User: What surface does this antibody Fv cover on its target, an HTH marR-type domain-containing protein from Acidihalobacter aeolianus?

Target sequence: MRLTPRQIRALSMLGKNPVSRATLDEHAGCSNSPALIAGLRRMGLALPCTMVPCRDRDGRKTHYGLYRATGDDRRKIAELLGDSE

Starting Fv: VH: QVQLVQSGAEMKKPGSSVKVSCKASGGKFNNFIIDWVRQAPGQGLEWMGGIGVRYGTTKYAEKFQGRLTITADRATNTAYMELSSLRFEDTAIYYCARPDYGLPVGDIFVYWGQGTLVTVSS VL: DIVMTQSPLSLPVTPGEPASISCRSNQSLLYKNAVNFLNWYLQRPGQSPQVLIYFAEYRLPGVPDRFSGSGSGTDFTLKISRVEAEDVGVYYCMQDLEEPFTFGPGTKVDIK

The predicted pose of the binder on its target:
Amino acid sequence: MRLTPRQIRALSMLGKNPVSRATLDEHAGCSNSPALIAGLRRMGLALPCTMVPCRDRDGRKTHYGLYRATGDDRRKIAELLGDSE
Amino acid sequence: QVQLVQSGAEMKKPGSSVKVSCKASGGKFNNFIIDWVRQAPGQGLEWMGGIGVRYGTTKYAEKFQGRLTITADRATNTAYMELSSLRFEDTAIYYCARPDYGLPVGDIFVYWGQGTLVTVSS
Amino acid sequence: DIVMTQSPLSLPVTPGEPASISCRSNQSLLYKNAVNFLNWYLQRPGQSPQVLIYFAEYRLPGVPDRFSGSGSGTDFTLKISRVEAEDVGVYYCMQDLEEPFTFGPGTKVDIK
Repeated sequence: MRLTPRQIRALSMLGKNPVSRATLDEHAGCSNSPALIAGLRRMGLALPCTMVPCRDRDGRKTHYGLYRATGDDRRKIAELLGDSE
Repeated sequence: QVQLVQSGAEMKKPGSSVKVSCKASGGKFNNFIIDWVRQAPGQGLEWMGGIGVRYGTTKYAEKFQGRLTITADRATNTAYMELSSLRFEDTAIYYCARPDYGLPVGDIFVYWGQGTLVTVSS
Repeated sequence: DIVMTQSPLSLPVTPGEPASISCRSNQSLLYKNAVNFLNWYLQRPGQSPQVLIYFAEYRLPGVPDRFSGSGSGTDFTLKISRVEAEDVGVYYCMQDLEEPFTFGPGTKVDIK
């Protein structure tokens, strides 16, 4: 399967650590991370998203979306990134 | 590039007040939370409270409610903490700290000031 | 308030050998079966604290890979696979799930 550059960047991050929606938008080069994630999920990745609490820059309690790779996701990511070489 | 520079050491008597400053450089001060953490001699770290600089929104650990005031001056990019009714057990190093908003993490303290020793003695 | 404990409180080490530090909380730090709100800091002698690990297991950029975090819920471990001289200092775990944010008492790592 051929991966787009955006997909390679997203998978490389998700394989290492949790990634916020804002971070995916920044590195995908557009405000399109829901579509990017939907595409990755169509490839069989789970990539659960959890709304986690934090303080915003005004010191107020808020929540942000955080994507994680499950154990199965990490195995699939390693295969996908290895096959794209 | 982010720096937090604090005011110098203070010697105080019980019952008095202390005001410690924390001057920020690098980045936009109005977009910061500034937290205060103290460390008594030979002891661990204790979160005291913080301020969202833009609107002046403060939060205080209940232990310090009524004695602690955290403020910010946007004109000078400086946050302050003032602790009143000082006791011997308030002898500590007081740090200011802030998160890094480029990280997808909770409320961790990435940037720290150098610390200000406040000694309370008679 | 969430109470954090650590063991050991003092850990003499030989350079090149592994080290392990335990942290426990009196309440679960696992948020919605997703991430643990547990962080590890190092305070080197005469310095301000620096964060090493967030969400229990993830290293901040620039932190050497000899540092690893593990655990979930109420029990957490920081490991140093091969201690170096610059690793001397006091290690604190810290929870940021609930205010007031609270730290463990610290583990002093020092060369034998």

Advisor: It covers the strands and connecting loop from T50 to R68, rich in charged side chains, plus N17 and P18. Target residues carry no prefix, while H: and L: mark the antibody's heavy and light chains, each numbered sequentially. All structures and binding effects here are a model's predictions, presumably reasonable but not measured.

User: What's the binding verdict on the first round, L:A34N/L:F37I?

Advisor: Unfavorable, with much weaker binding predicted. In the starting design, L:A34 rests against T50 and R68, and L:F37 against P53. The variant cannot be placed reliably on the target, so its contacts are unknown and neither swap can be singled out.

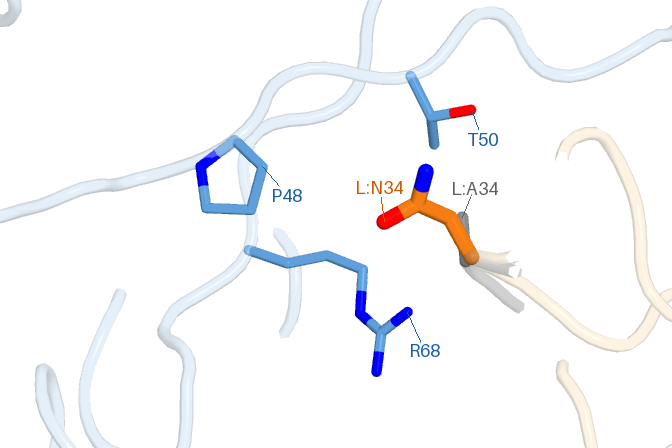
L:A34N near P48, T50 and R68, with the old side chain gray, the new one orange and target residues blue. In every panel, a dashed line is a polar contact in that particular model; the text goes by what most predictions agree on, which may be fewer bonds.

User: Is this binder improved by H:Y55K?

Advisor: It appears so; predicted binding rises. The tyrosine lies against D58 and R60. Lysine keeps the D58 contact, and its positive charge plausibly suits that carboxylate enough to offset having R60 nearby. This becomes the running best.

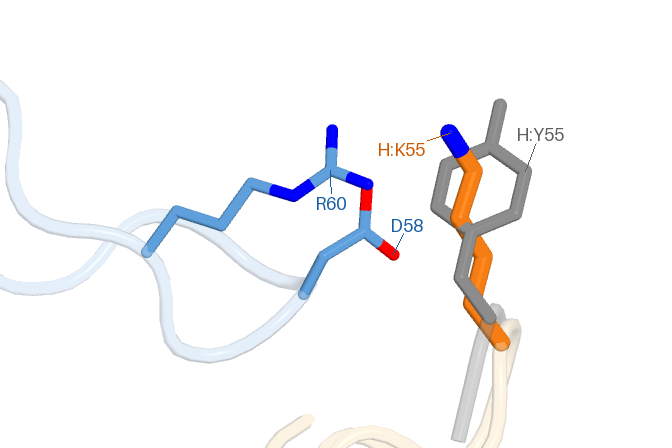
H:Y55K beside D58 and R60.

User: What verdict would you give H:I33V/H:G106K/H:I108P?

Advisor: Favorable; modelled binding goes up. H:G106 only grazes C54 and Y64, whereas lysine lays its long chain against both. H:V33 trades isoleucine's packing on R55 and G59 for light contact along R55 to G59, and H:P108 brushes R55, where isoleucine has no lasting contact. H:P104 loses S20. The added packing may help, but the swaps share the credit, and all three join the running best.

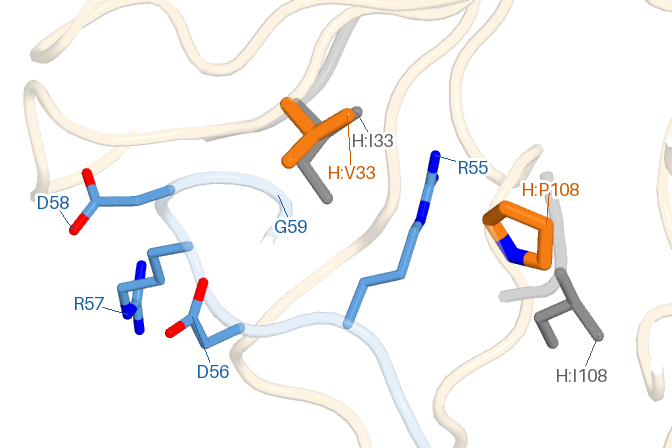
H:I33V and H:I108P with the target stretch from R55 to G59.

User: Does H:F29L strengthen or weaken the complex?

Advisor: Neither, by prediction. Leucine gives up the phenylalanine's contact with R57, which H:N31 also loses, while H:V33 settles against R55. The ring seems dispensable, but the running best stays unchanged.

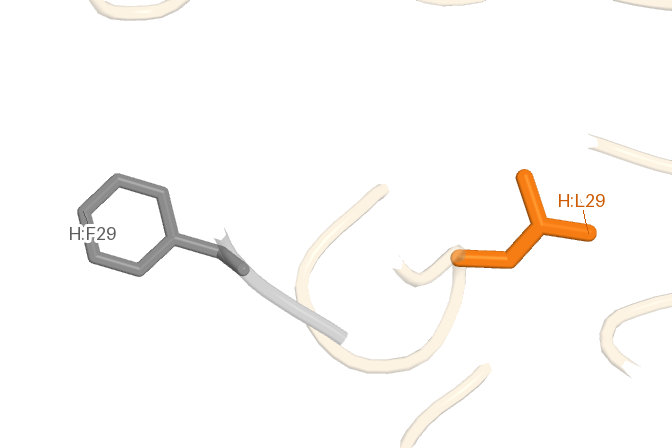
H:F29L, with the old binder laid onto the new pose and no target residue close enough to draw.

User: What's the verdict on H:P104A/L:A34L?

Advisor: Unfavorable, with weaker binding expected. H:P104 sits against T23, while alanine merely skims P18. L:L34 keeps T50 and R68, adding P48 and a backbone hydrogen bond to R68, but L:Y31 comes off T50. The additions evidently fail to cover the losses, and the pair is dropped.

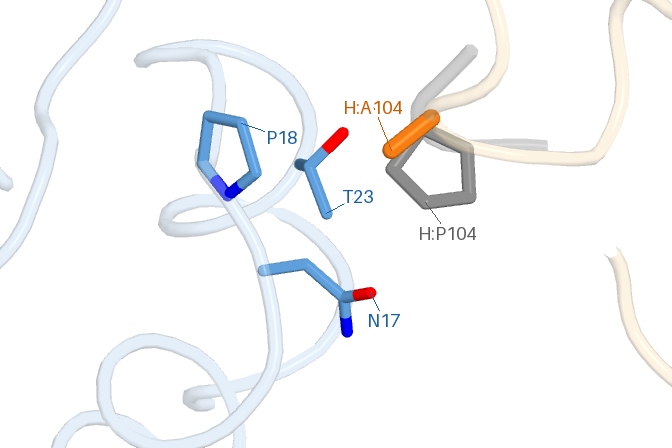
H:P104A near N17, P18 and T23.

User: Is the binder improved by H:Y101Q/H:K106M/L:E99Y?

Advisor: It appears not; predicted binding worsens sharply. H:Y101 lies against R57, which glutamine scarcely reaches. Methionine preserves the lysine's contacts with C54 and Y64. L:Y99 meets K61, where glutamate only grazes R55, and L:F55 gains P18. Aromatic rings pair well with arginine, so losing H:Y101 is one suspect, though two charges also disappear.

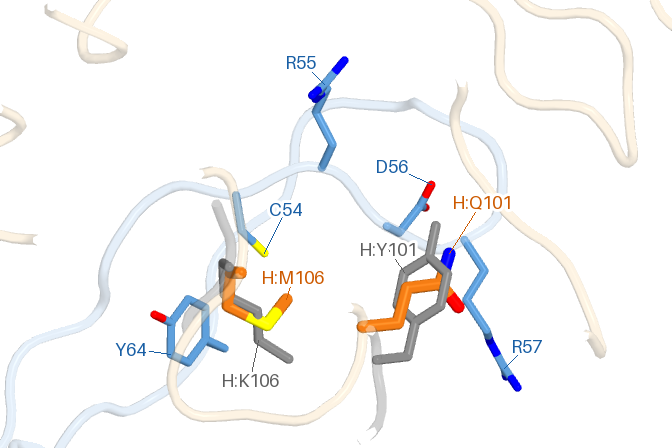
H:K106M and H:Y101Q with C54 through R57 and Y64.

User: How would you judge H:K55P/H:K59I/L:Y31I?

Advisor: Unfavorable; computed binding goes down. In the running best, H:K55 forms a salt bridge with D58. Proline touches D58 but cannot pair with its charge, and the H:R54 bridge goes too. L:Y31 spans T50, V52 and P53, whereas isoleucine only brushes T50. H:I59 reaches R55 as L:F101 leaves it. New hydrogen bonds from H:N31 and H:P104 apparently do not compensate.

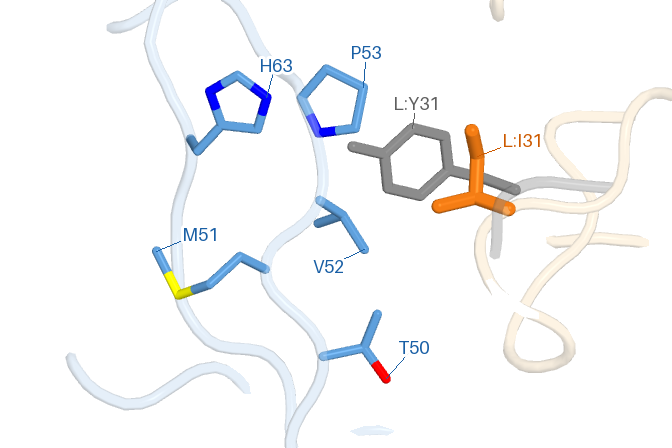
L:Y31I beside T50 through P53 and the target's H63.

User: Does H:G52L/H:G102R strengthen or weaken the complex?

Advisor: It weakens it greatly in the model. H:G52 lies lightly against R57 and D58, and leucine presses on D56 and R57. Meanwhile H:N31 loses R57, and both H:R54 and H:K55 lose contacts with D58, suggesting that the bulk displaces the target loop. Position H:102 merely exchanges a faint touch on the target's H27 for one on T23.

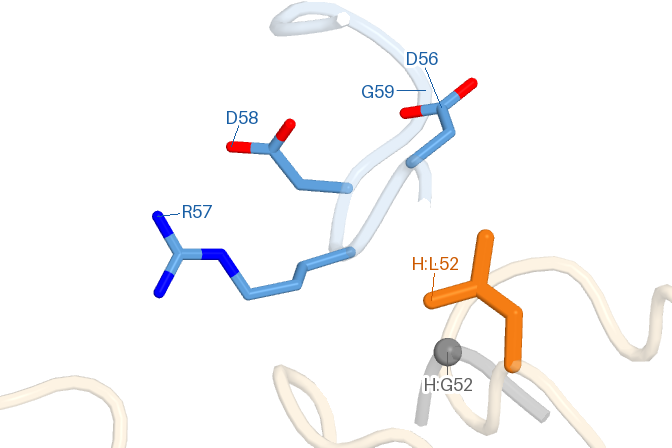
H:G52L against D56 through G59.

User: What's the binding verdict on H:R54D?

Advisor: Indifferent, with no real change predicted. A salt bridge to D58 gives way to two negative charges close together, which would ordinarily cost something. H:K55 is no longer near the like-charged R60, which might compensate, but the contacts do not settle it. The running best keeps arginine.

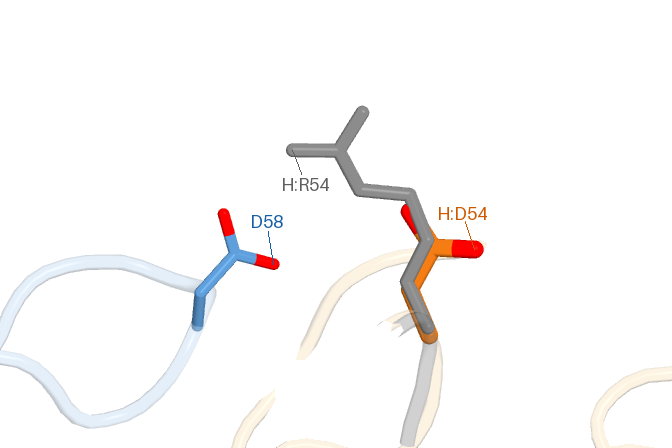
H:R54D beside D58.

User: Is the binder improved by H:V33A/L:Y54N?

Advisor: It appears not; expected binding falls steeply. Valine skims R55 through G59, and alanine reaches only R57 and G59. The framework residue L:Y54 grazes N17 and P18, which asparagine does not hold. L:F101 loses R55, while H:K106 gains a backbone hydrogen bond to Y64. Such light contacts hardly explain the drop, so these side chains may also support the antibody's loops.

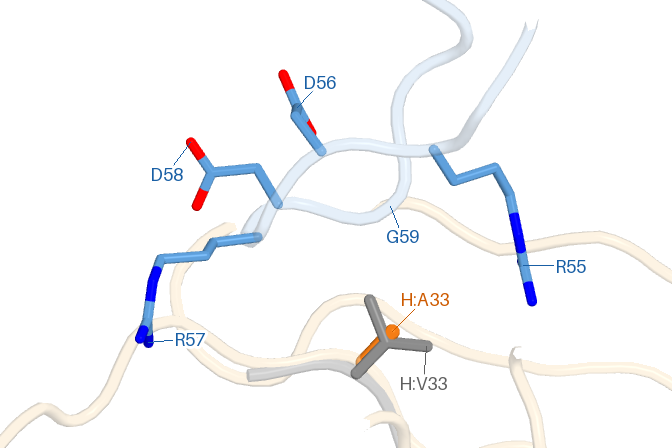
H:V33A facing R55 through G59.

User: What verdict would you give H:K106T/L:Y31D?

Advisor: Strongly unfavorable; modelled binding goes far down. Threonine retains C54 and Y64, but aspartate exchanges the tyrosine's broad coverage of T50, V52 and P53 for a faint touch on P53. A small charged group is a poor match for that largely nonpolar patch, making L:Y31D the likelier cause. Fresh light-chain contacts with R68, V52 and N17 do not rescue the pair.

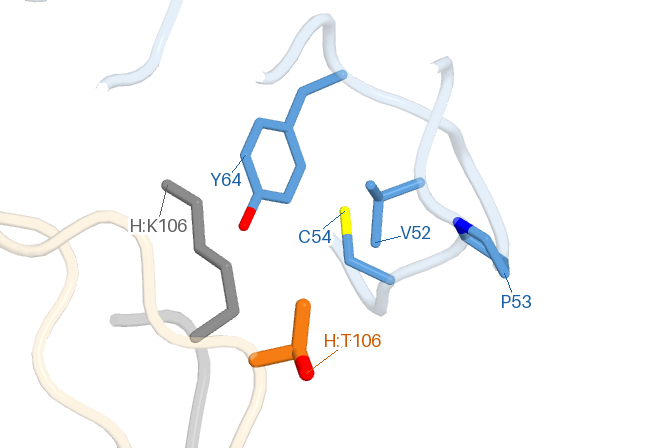
H:K106T near V52, P53, C54 and Y64.

User: Does H:N31Q/H:D35R/H:Y101M strengthen or weaken the complex?

Advisor: It is predicted to weaken it severely. H:N31 and H:Y101 both rest on R57, and neither replacement stays in contact. H:D35R removes a salt bridge to R55 and brings a positive charge toward that arginine, which L:F101 also leaves. Both target arginines thus lose partners, probably outweighing new contacts from H:T57 and L:Y31.

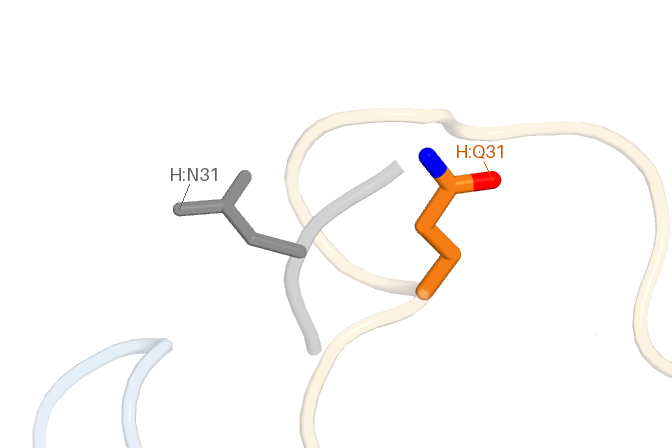
H:N31Q, with the old binder laid onto the new pose and no target residue close enough to draw.

User: What's the verdict on L:A34V?

Advisor: Unfavorable, with weaker binding computed. Valine touches T50 and R68 just as alanine does, but L:Y31 loses T50, as it does in the round with leucine here. A larger side chain may crowd that tyrosine off its patch.

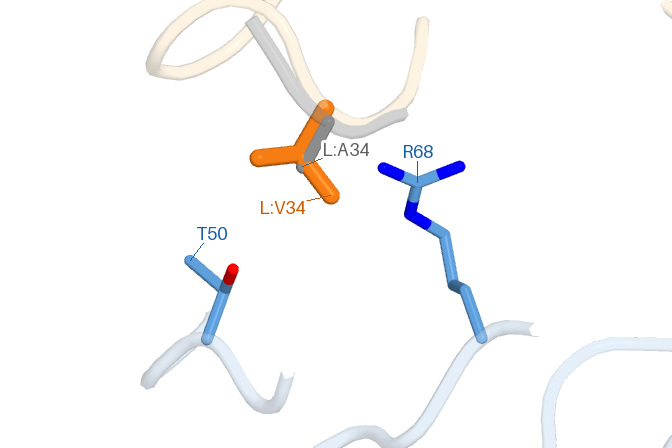
L:A34V beside T50 and R68.

User: Is the binder improved by H:V33W/H:G102Y?

Advisor: It appears not; predicted binding is much worse. Tryptophan replaces valine's light touch with packing on R55 and G59 and a hydrogen bond to the D56 backbone. H:Y102 finds no stable partner, where glycine grazes the target's H27, and L:Y31 loses V52. The contacts leave the size of the loss unexplained, though either large ring could distort the fit.

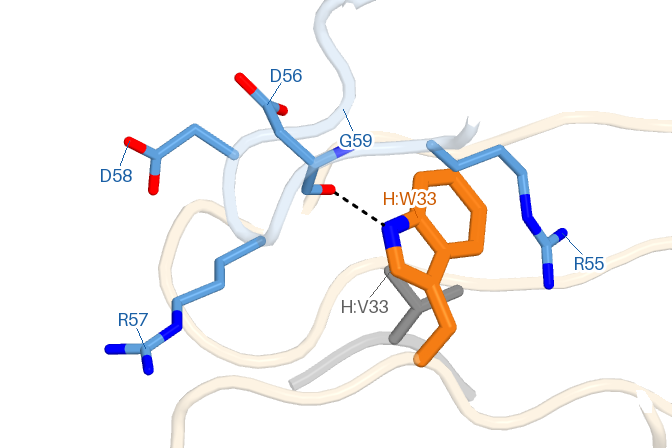
H:V33W facing R55 through G59.

User: How would you judge L:Y54L?

Advisor: Unfavorable; expected binding goes down. Leucine loses the tyrosine's slight contact with N17 and P18, although H:P104 and H:K106 gain backbone hydrogen bonds to S20 and Y64. Together with the asparagine round, this suggests that the ring matters more than its contacts imply, perhaps by bracing nearby loops.

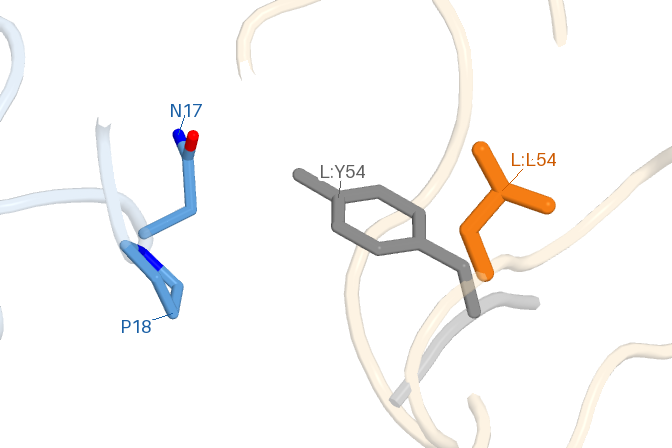
L:Y54L near N17 and P18.

User: Does H:F29S/L:E99G strengthen or weaken the complex?

Advisor: It strengthens it, according to the prediction. Serine only brushes R57, where phenylalanine packs, and glycine drops the glutamate's faint touch on R55. The gains come elsewhere: the backbones of H:D107 and L:N33 hydrogen-bond to R55 and R68 respectively, and L:V35 meets L66. Smaller side chains may let the loops settle closer. Both swaps enter the running best, their separate effects unknown.

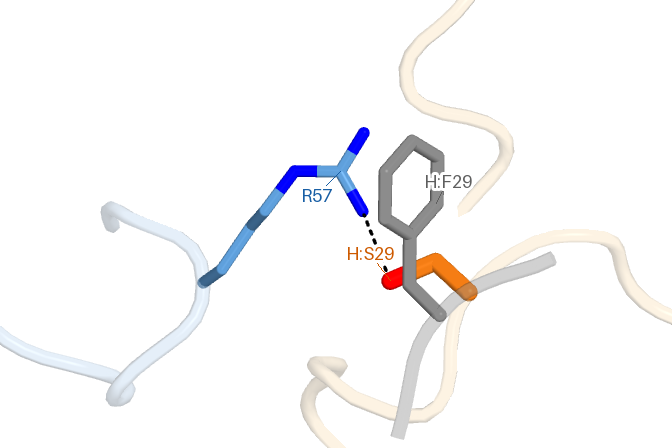
H:F29S near R57.

User: What's the binding verdict on H:G52A/H:F109V?

Advisor: Unfavorable, with weaker binding modelled. Alanine presses on D58, which glycine only skims, and valine loses the phenylalanine's light contact with R55. H:D107 also loses its salt bridge, backbone hydrogen bond and packing with R55. That seems the main cost, and either swap could trigger it.

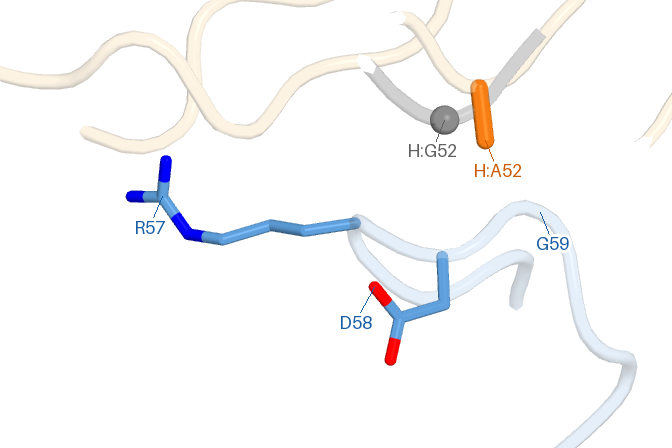
H:G52A beside R57, D58 and G59.

User: Is the binder improved by H:F32Y?

Advisor: It appears not; predicted binding is essentially unchanged. Both rings just graze R57, and the added hydroxyl finds no evident partner. The running best keeps phenylalanine.

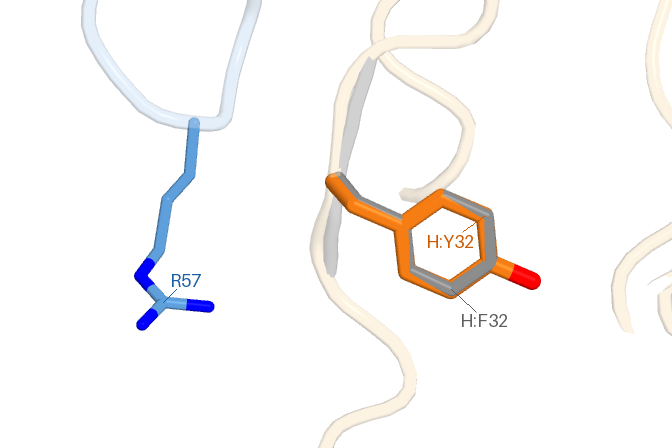
H:F32Y near R57.

User: Which design comes out best overall?

Advisor: The one carrying H:F29S/H:I33V/H:Y55K/H:G106K/H:I108P/L:E99G. It is predicted to bind far better than the start, with a confidently modelled interface.

Final Fv: VH: QVQLVQSGAEMKKPGSSVKVSCKASGGKSNNFVIDWVRQAPGQGLEWMGGIGVRKGTTKYAEKFQGRLTITADRATNTAYMELSSLRFEDTAIYYCARPDYGLPVKDPFVYWGQGTLVTVSS VL: DIVMTQSPLSLPVTPGEPASISCRSNQSLLYKNAVNFLNWYLQRPGQSPQVLIYFAEYRLPGVPDRFSGSGSGTDFTLKISRVEAEDVGVYYCMQDLEGPFTFGPGTKVDIK

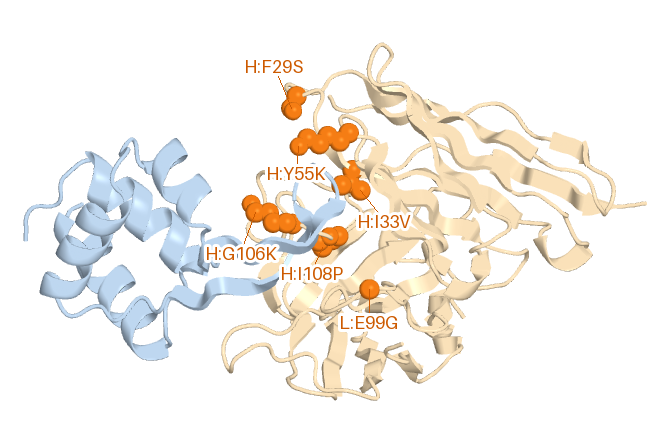
The whole final complex, with the target pale blue, the binder pale orange and side chains that differ from the start as orange spheres.

User: What does this target want from a binder?

Advisor: The predictions favor acidic partners for R55 at H:D35 and H:D107, with L:F101 alongside, and H:N31 and the H:Y101 ring against R57. Near D58, lysine does better than tyrosine at H:55, while the charge at H:54 seems negotiable. H:K106 supplies a side chain to cover C54 and Y64, and H:P104 rests on P18.

On the light chain, they favor aromatics at L:Y31 and L:F37 over the T50, V52 and P53 patch, a small alanine at L:34, and tyrosine at L:54. L:F55 covers L66, and L:Y58 reaches N17, P18 and R74.

They argue against enlarging L:A34, losing the L:Y54 ring, or stripping partners from R55 and R57. Replacing the glycines at H:52 and H:102, or putting alanine or tryptophan at H:33, also fares poorly, though only combined swaps support those warnings. Added contact at one position often fails to pay when neighboring residues lose their hold.